Editing a nanobody against an antibiotic biosynthesis monooxygenase

The target was an antibiotic biosynthesis monooxygenase from a Hydrogenedentes bacterium, possibly one domain of it: MISVIAKIPLQEGKADEFTEAFKEVAKGVATEEGNFLYSLNFSKKEPDLAVIMERYQDKEALGVHSESDHYKAFGPRIKDLVAGPPEVVIMKEIIVA

The starting nanobody, numbered sequentially along its chain, was: QVQLVESGGGLVQAGGSLRLSCAASGRISSDWTIGWFRQAPGKERESVAAILLILGYIHYADSVKGRFTISRDNSKNTVYLQMNSLKPEDTAVYYCAALEDSFRTKPEDYEYWGQGTQVTVSS

In silico complex, binder last:
Amino acid sequence: MISVIAKIPLQEGKADEFTEAFKEVAKGVATEEGNFLYSLNFSKKEPDLAVIMERYQDKEALGVHSESDHYKAFGPRIKDLVAGPPEVVIMKEIIVA
Amino acid sequence: QVQLVESGGGLVQAGGSLRLSCAASGRISSDWTIGWFRQAPGKERESVAAILLILGYIHYADSVKGRFTISRDNSKNTVYLQMNSLKPEDTAVYYCAALEDSFRTKPEDYEYWGQGTQVTVSS
């Protein structure tokens, strides 16, 4: 199983618009057999830093996600909302309770 | 165990184009990031572009947006940098670099580096 954390800095005041775009991509991600988590998170201390937490069966499932129409549509929806490059980490799940 | 080999550098007139290639070998896979960096004499190494192969996250430096395109070959572990509308200020040694399991844009975050290829843009 694979976990992904994506941290996406947003322009000030763009969190609501980003959330609307995320709702649309999340509908598509819900149809991916190999996805087990796709959540959008904000911390009170960093209200303009979107954190997406993701879980996938394997690298093949991650590839299916990245080539999906819903994921490809997401990029253009958010391009004017971001403030800089994302930081992403891909991890192997060792223990899941 | 990881090797990165740049090619495609050279001399070109302003307004011209070049395509750089980064051939990656060893244990580099699709969940790695390949980045292009450059360093002009007397300047710090700076980010040019980066791609996380499996997820397709792409970054461009502001100075190259709209002129440079990073891409990958579907059949190989090769990443390209298409450089159009070249300017004298693009003159630098261009480096390919790799980062395991992450997407970052700062040179200090990258683990493996190629030898570099010289790009010279004459006015």

All structures, and every judgement that an edit strengthened, weakened or preserved binding, were computed rather than measured.

1. The first round made L52->F in the binder's CDR2, which essentially left predicted binding as it was. Leucine had rested on target I90, and the larger ring reached V88 as well. Binder Y57 also gained a hydrogen bond to target Y71, and binder D101 a salt bridge to target K59. The added contacts brought no clear benefit, and the starting sequence remained the working design.

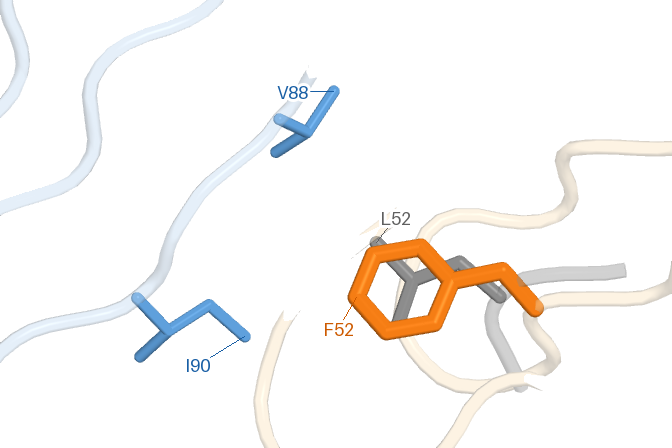
The L52->F edit beside target V88 and I90, with the old side chain gray, the new one orange and target residues blue, as in all close-ups. These views use one predicted model apiece and draw its polar contacts as dashes; the discussion ignores those that don't recur across predictions.

2. With H59->W in CDR2, the binder was expected to hold the target about as strongly. Both rings lay against P85 in a target loop, and tryptophan found no further partner, suggesting that histidine already covered the useful surface. Histidine was retained.

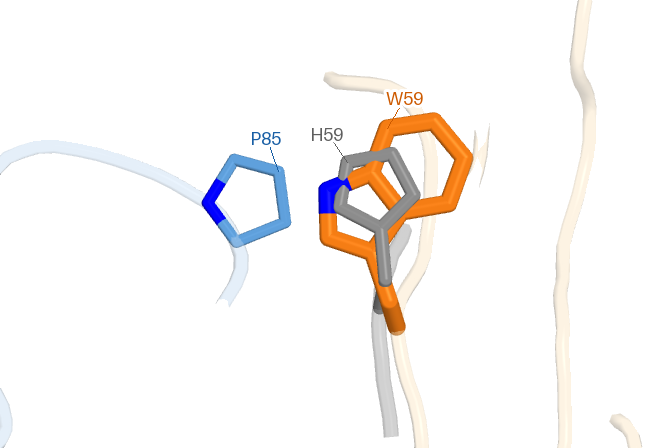
The H59->W edit beside target P85.

3. For I54->L/D101->S/S102->D, the predicted outlook was negative. In CDR2, leucine kept the contact with target L62 and the backbone hydrogen bond to S66 but lost K59. In CDR3, serine preserved the backbone pairing with target I90 without packing against it, while aspartate reached V89. The lost packing may have outweighed the gain, although no single edit could be blamed. The set was dropped.

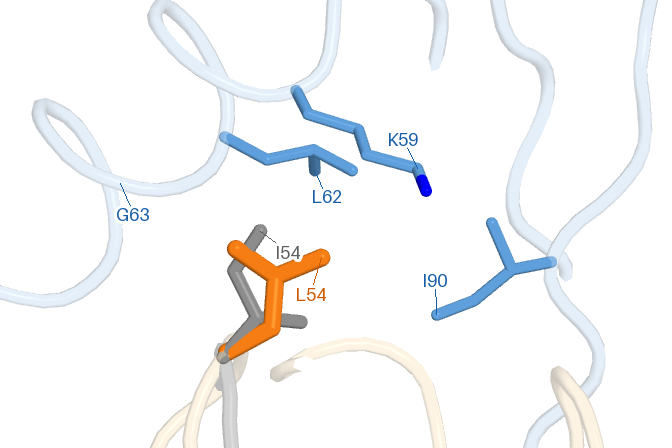
The I54->L edit with target K59, L62, G63 and I90.

4. The effect of T105->R in CDR3 was to reduce predicted binding. Arginine touched target P85 as threonine had, but binder I54 lost its contact with target K59. A long, charged side chain may have suited the proline less well and shifted the binder. Threonine stayed.

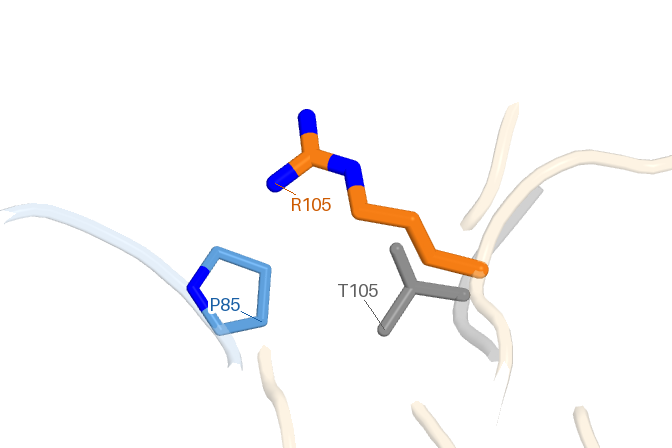
The T105->R edit next to target P85.

5. Edited by D31->P in CDR1, the binder was predicted to bind about as well as before. Aspartate had packed against target K59 and formed a salt bridge with it, whereas proline lay against I90. Binder I54 also lost touch with target K59. The salt bridge thus appeared dispensable, or was offset by the new nonpolar contact. The edit was not adopted.

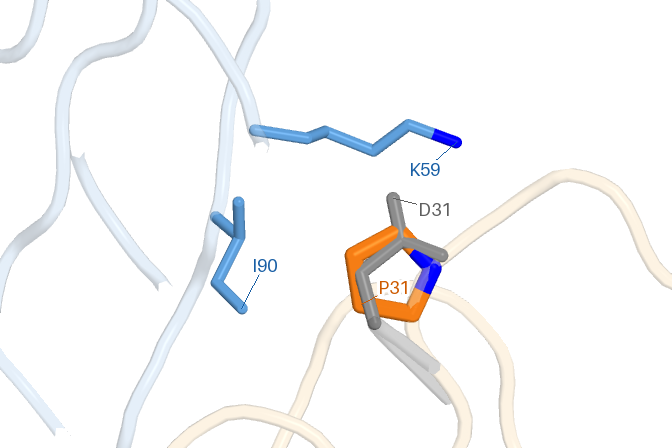
The D31->P edit with target K59 and I90.

6. The computed outlook for D101->S/S102->Y/F103->L, all in CDR3, was neutral. Serine again kept only the backbone bond to target I90, tyrosine met V89, and leucine preserved phenylalanine's packing on P86 and V88 and its backbone bond to V88. Binder Y57 gained target A6, while binder R104 lost target E87. Gains and losses may have cancelled, and the working design was unchanged.

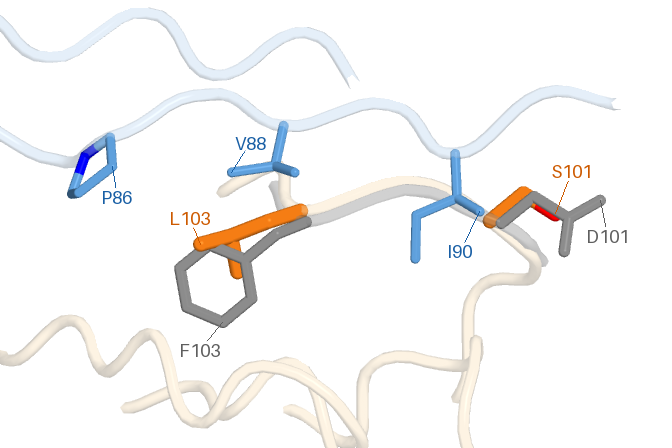
The F103->L and D101->S edits with target P86, V88 and I90.

7. In this round, F103->W sharply reduced predicted binding and was rejected. Tryptophan retained the contacts with target P86 and V88, including the backbone bond, and binder L55 gained V88. However, binder L52 lost target I90 and binder H59 lost target P85. The double ring was probably too bulky for this site and displaced the neighbouring CDR2.

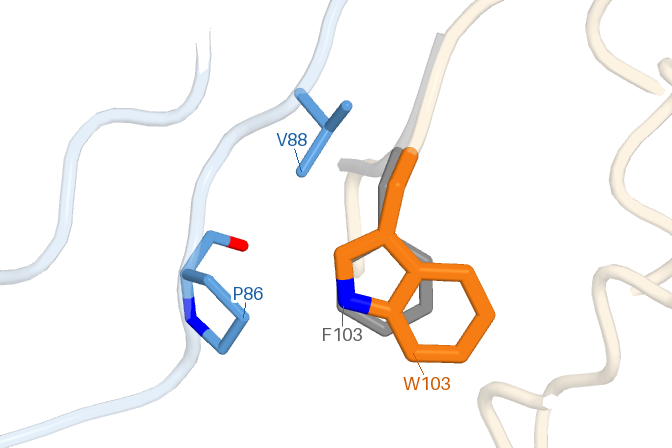
The F103->W edit against target P86 and V88.

8. Carrying I54->W, the binder was expected to bind far less strongly. Isoleucine had nestled against K59 and L62 on a target helix. Tryptophan left both for G63, although the backbone bond to S66 survived. The large ring apparently could not occupy the space that suited a compact, branched side chain, and isoleucine was kept.

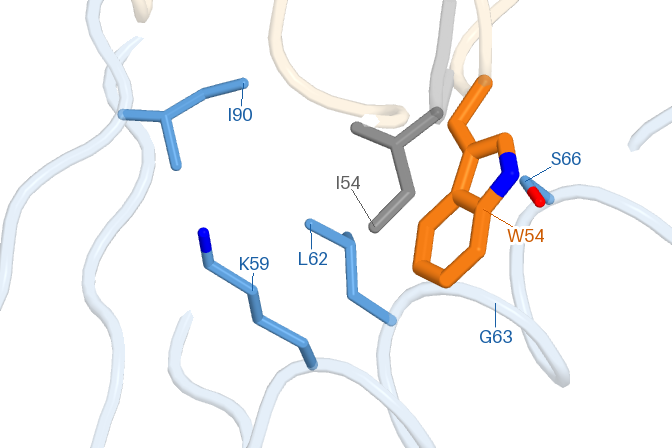
The I54->W edit among target K59, L62, G63, S66 and I90.

9. For S102->Y alone, the predicted outlook was positive. Serine had only grazed target V88 and V89, whereas tyrosine packed against V89, plausibly covering a nonpolar patch on the strand that serine was too short to reach. This variant became the working design. The result also suggested that the two accompanying edits in round 6 had together cancelled the tyrosine's benefit.

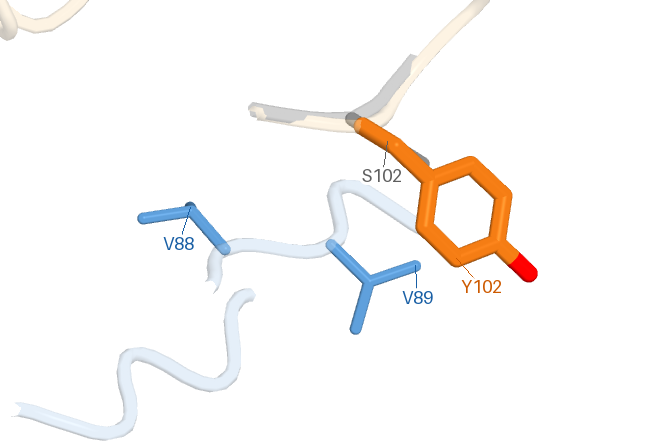
The S102->Y edit beside target V88 and V89.

10. The combination I54->L/H59->L/D101->V lowered predicted binding substantially and was discarded. The contacts did not explain this. Binder L54 kept target L62 and S66 and added K59, which isoleucine no longer touched in the working design. Binder L59 still met target P85, and V101 added packing to the backbone bond with target I90. Leucine at binder position 54 had now appeared in two unfavourable sets, but had not been tested alone.

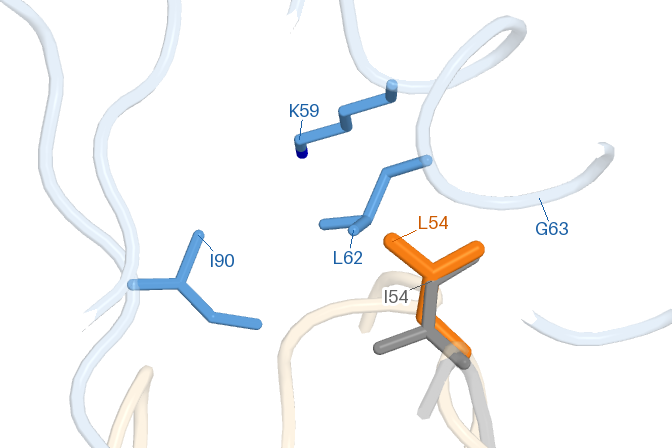
The I54->L edit shown with target K59, L62, G63 and I90.

11. With S29->Y/L52->Y/Y102->L, spanning all three CDRs, the binder was predicted to bind much more weakly. Previously, binder S29 had skimmed target K59, L52 had lain on target V88 and I90, and Y102 on target V89. The variant could not be placed reliably on the target, so its contacts were unknown and the cause unresolved. None of the edits was kept.

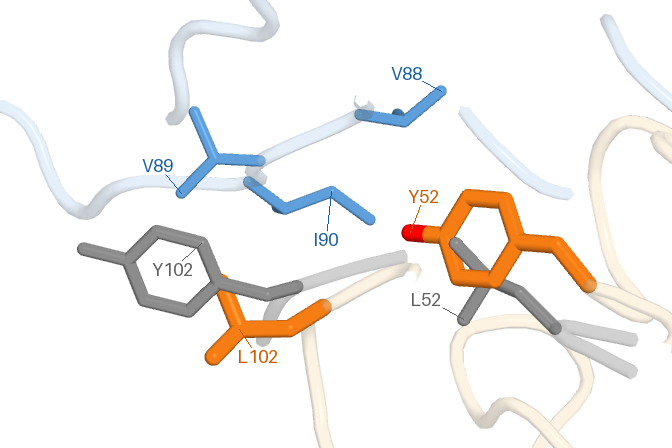
The L52->Y and Y102->L edits with target V88, V89 and I90.

12. The computed outlook for L55->Y/Y57->L/D101->L was favourable. At CDR2 position 55, leucine had touched target L62 and made a backbone hydrogen bond to Y71. Tyrosine kept both, extended to target V4, E54 and V88, and hydrogen-bonded to E54. Its ring and hydroxyl seemed well matched to a largely nonpolar site containing one acidic residue. Binder L57 preserved the packing on target P86 and V88, and L101 added a nonpolar contact to the backbone bond with target I90. The individual contributions were not separated, and all three edits entered the working design.

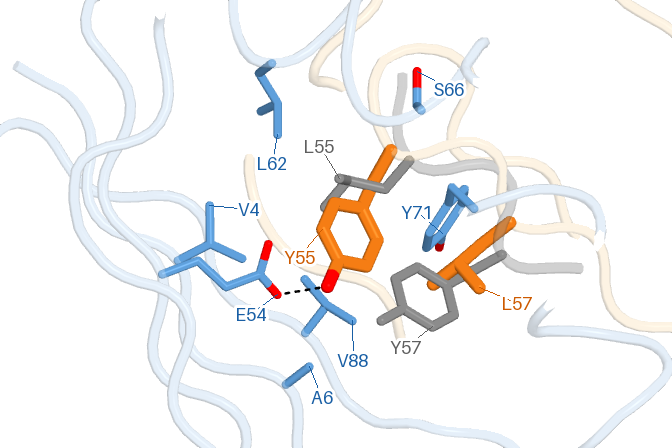
The L55->Y and Y57->L edits among target V4, A6, E54, L62, S66, Y71 and V88.

13. Together, Y55->H/G56->Q/R104->F weakened predicted binding. Histidine hydrogen-bonded to target E54 and Y71 and packed against L62 and Y71, but no longer reached V4 or V88. Glutamine settled against target S66, which glycine had scarcely touched. Phenylalanine kept arginine's packing on target E87 but lost its hydrogen bond to the V88 backbone. Reduced nonpolar coverage at position 55 was one plausible cause, and the set was not carried forward.

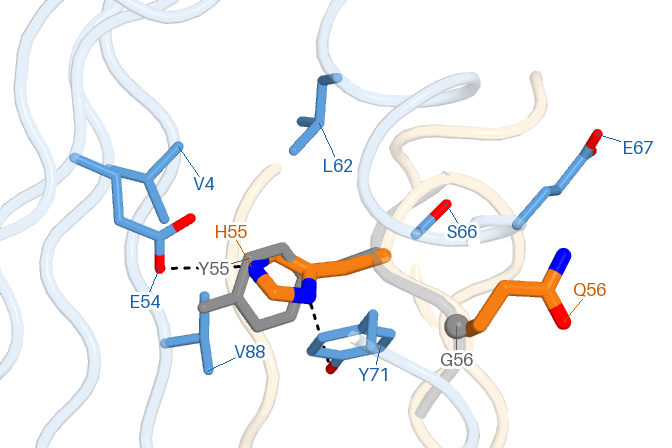
The Y55->H and G56->Q edits among target V4, E54, L62, S66, E67, Y71 and V88.

14. After L53->I/H59->L/Y102->E, the binder was expected to bind about as strongly. CDR2 position 53 remained at the fringe of target S66, leucine took over histidine's contact with target P85, and glutamate still reached target V89. Binder R104 exchanged its hydrogen bond to the target V88 backbone for a salt bridge with E87. The tolerance of H59->L here made it a less likely cause of the decline in round 10. The working design stood.

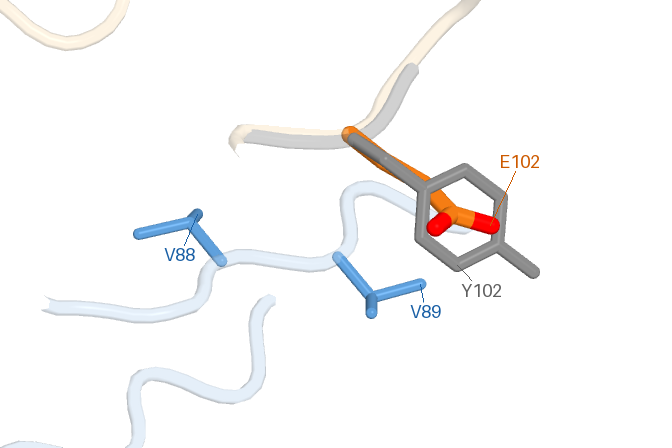
The Y102->E edit beside target V88 and V89.

15. For Y102->E on its own, the predicted outlook was neutral. Glutamate packed against target V89, presumably through its methylene groups, while binder R104 again lost its bond to the target V88 backbone. Position 102 therefore seemed to need sufficient reach more than an aromatic ring. With nothing clearly gained, tyrosine was retained.

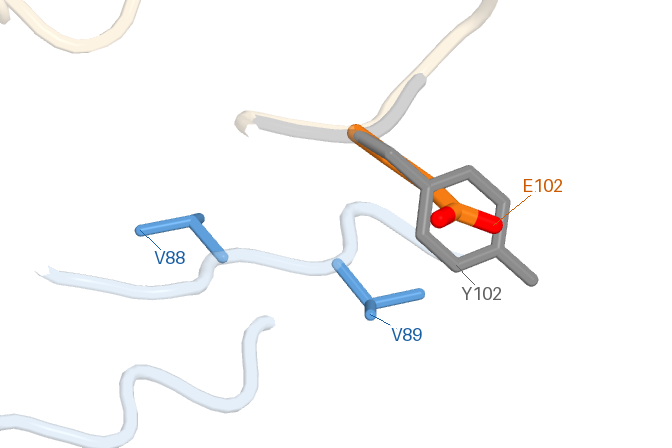
The single Y102->E edit with target V88 and V89.

16. The edit F103->D greatly reduced predicted binding and was rejected. Phenylalanine had covered target P86 and V88 while pairing with the V88 backbone, and with aspartate no dependable binding arrangement was found. A short, charged side chain would cover little of this nonpolar surface and be costly to bury, which probably accounted for the loss.

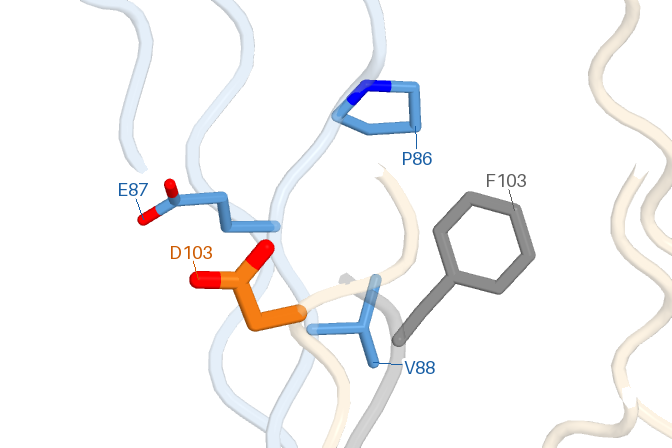
The F103->D variant laid onto the earlier design's pose, with target P86, E87 and V88.

17. With L57->F/L101->F/F103->L, the binder was predicted to bind far less strongly, and its position on the target became uncertain. Binder L57 and F103 had shared target P86 and V88, while L101 had rested on target I90. Leucine at 103 had been accommodated in round 6, although alongside different neighbours. The new rings may have crowded the strand, but no edit was isolated, and the set was dropped.

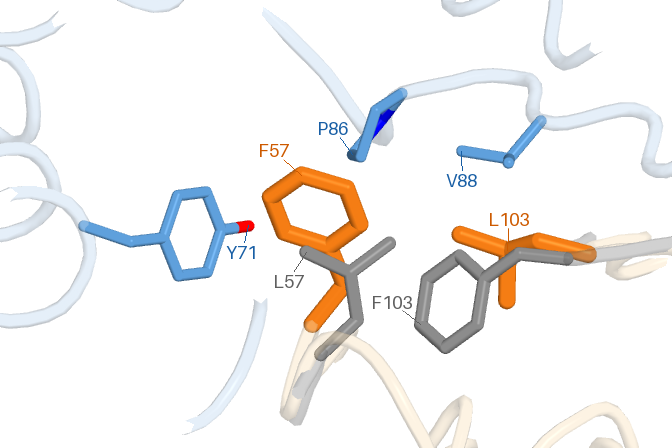
The F103->L and L57->F edits with target Y71, P86 and V88.

The best design overall came from round 12 and carried L55->Y/Y57->L/D101->L/S102->Y. It had a confidently modelled interface and was predicted to bind more strongly than the starting nanobody.

Its sequence was: QVQLVESGGGLVQAGGSLRLSCAASGRISSDWTIGWFRQAPGKERESVAAILLIYGLIHYADSVKGRFTISRDNSKNTVYLQMNSLKPEDTAVYYCAALELYFRTKPEDYEYWGQGTQVTVSS

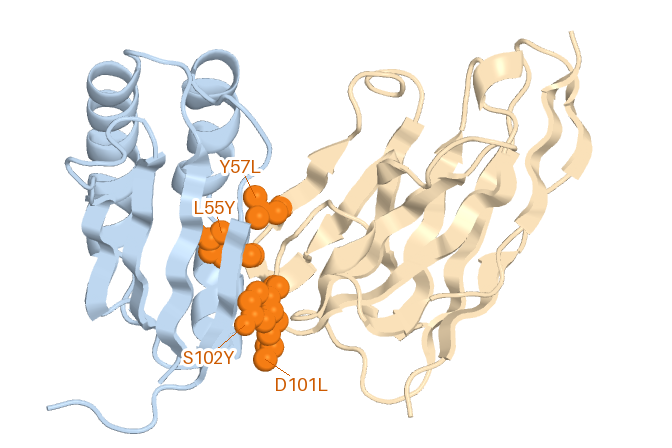
The final complex, with the target pale blue, the binder pale orange and side chains that differ from the start shown as orange spheres.

The predictions favoured a binder that paired with the target's V88 to I90 strand and covered the surrounding nonpolar surface with closely sized side chains. In CDR3, positions 101 and 103 supplied the backbone hydrogen bonds, and phenylalanine at 103 covered target P86 and V88. Position 102 needed enough length to reach target V89, which tyrosine and glutamate both provided. In CDR2, isoleucine suited position 54, against target K59 and L62. Tyrosine at 55, spanning target V4, L62 and V88 and bonding to E54, was favoured as part of a set with leucines at 57 and 101.

Binder positions 31 and 59 were more permissive, and extra contacts from phenylalanine at 52 brought no predicted gain. The clearest edits to avoid were tryptophan at 54 or 103, aspartate at 103 and, less severely, arginine at 105. Leucine at 54 remained suspect, on the evidence of combined edits only. Overall, the models favoured extending short side chains toward uncovered target surface, and disfavoured greater bulk or buried charge where the fit was already close.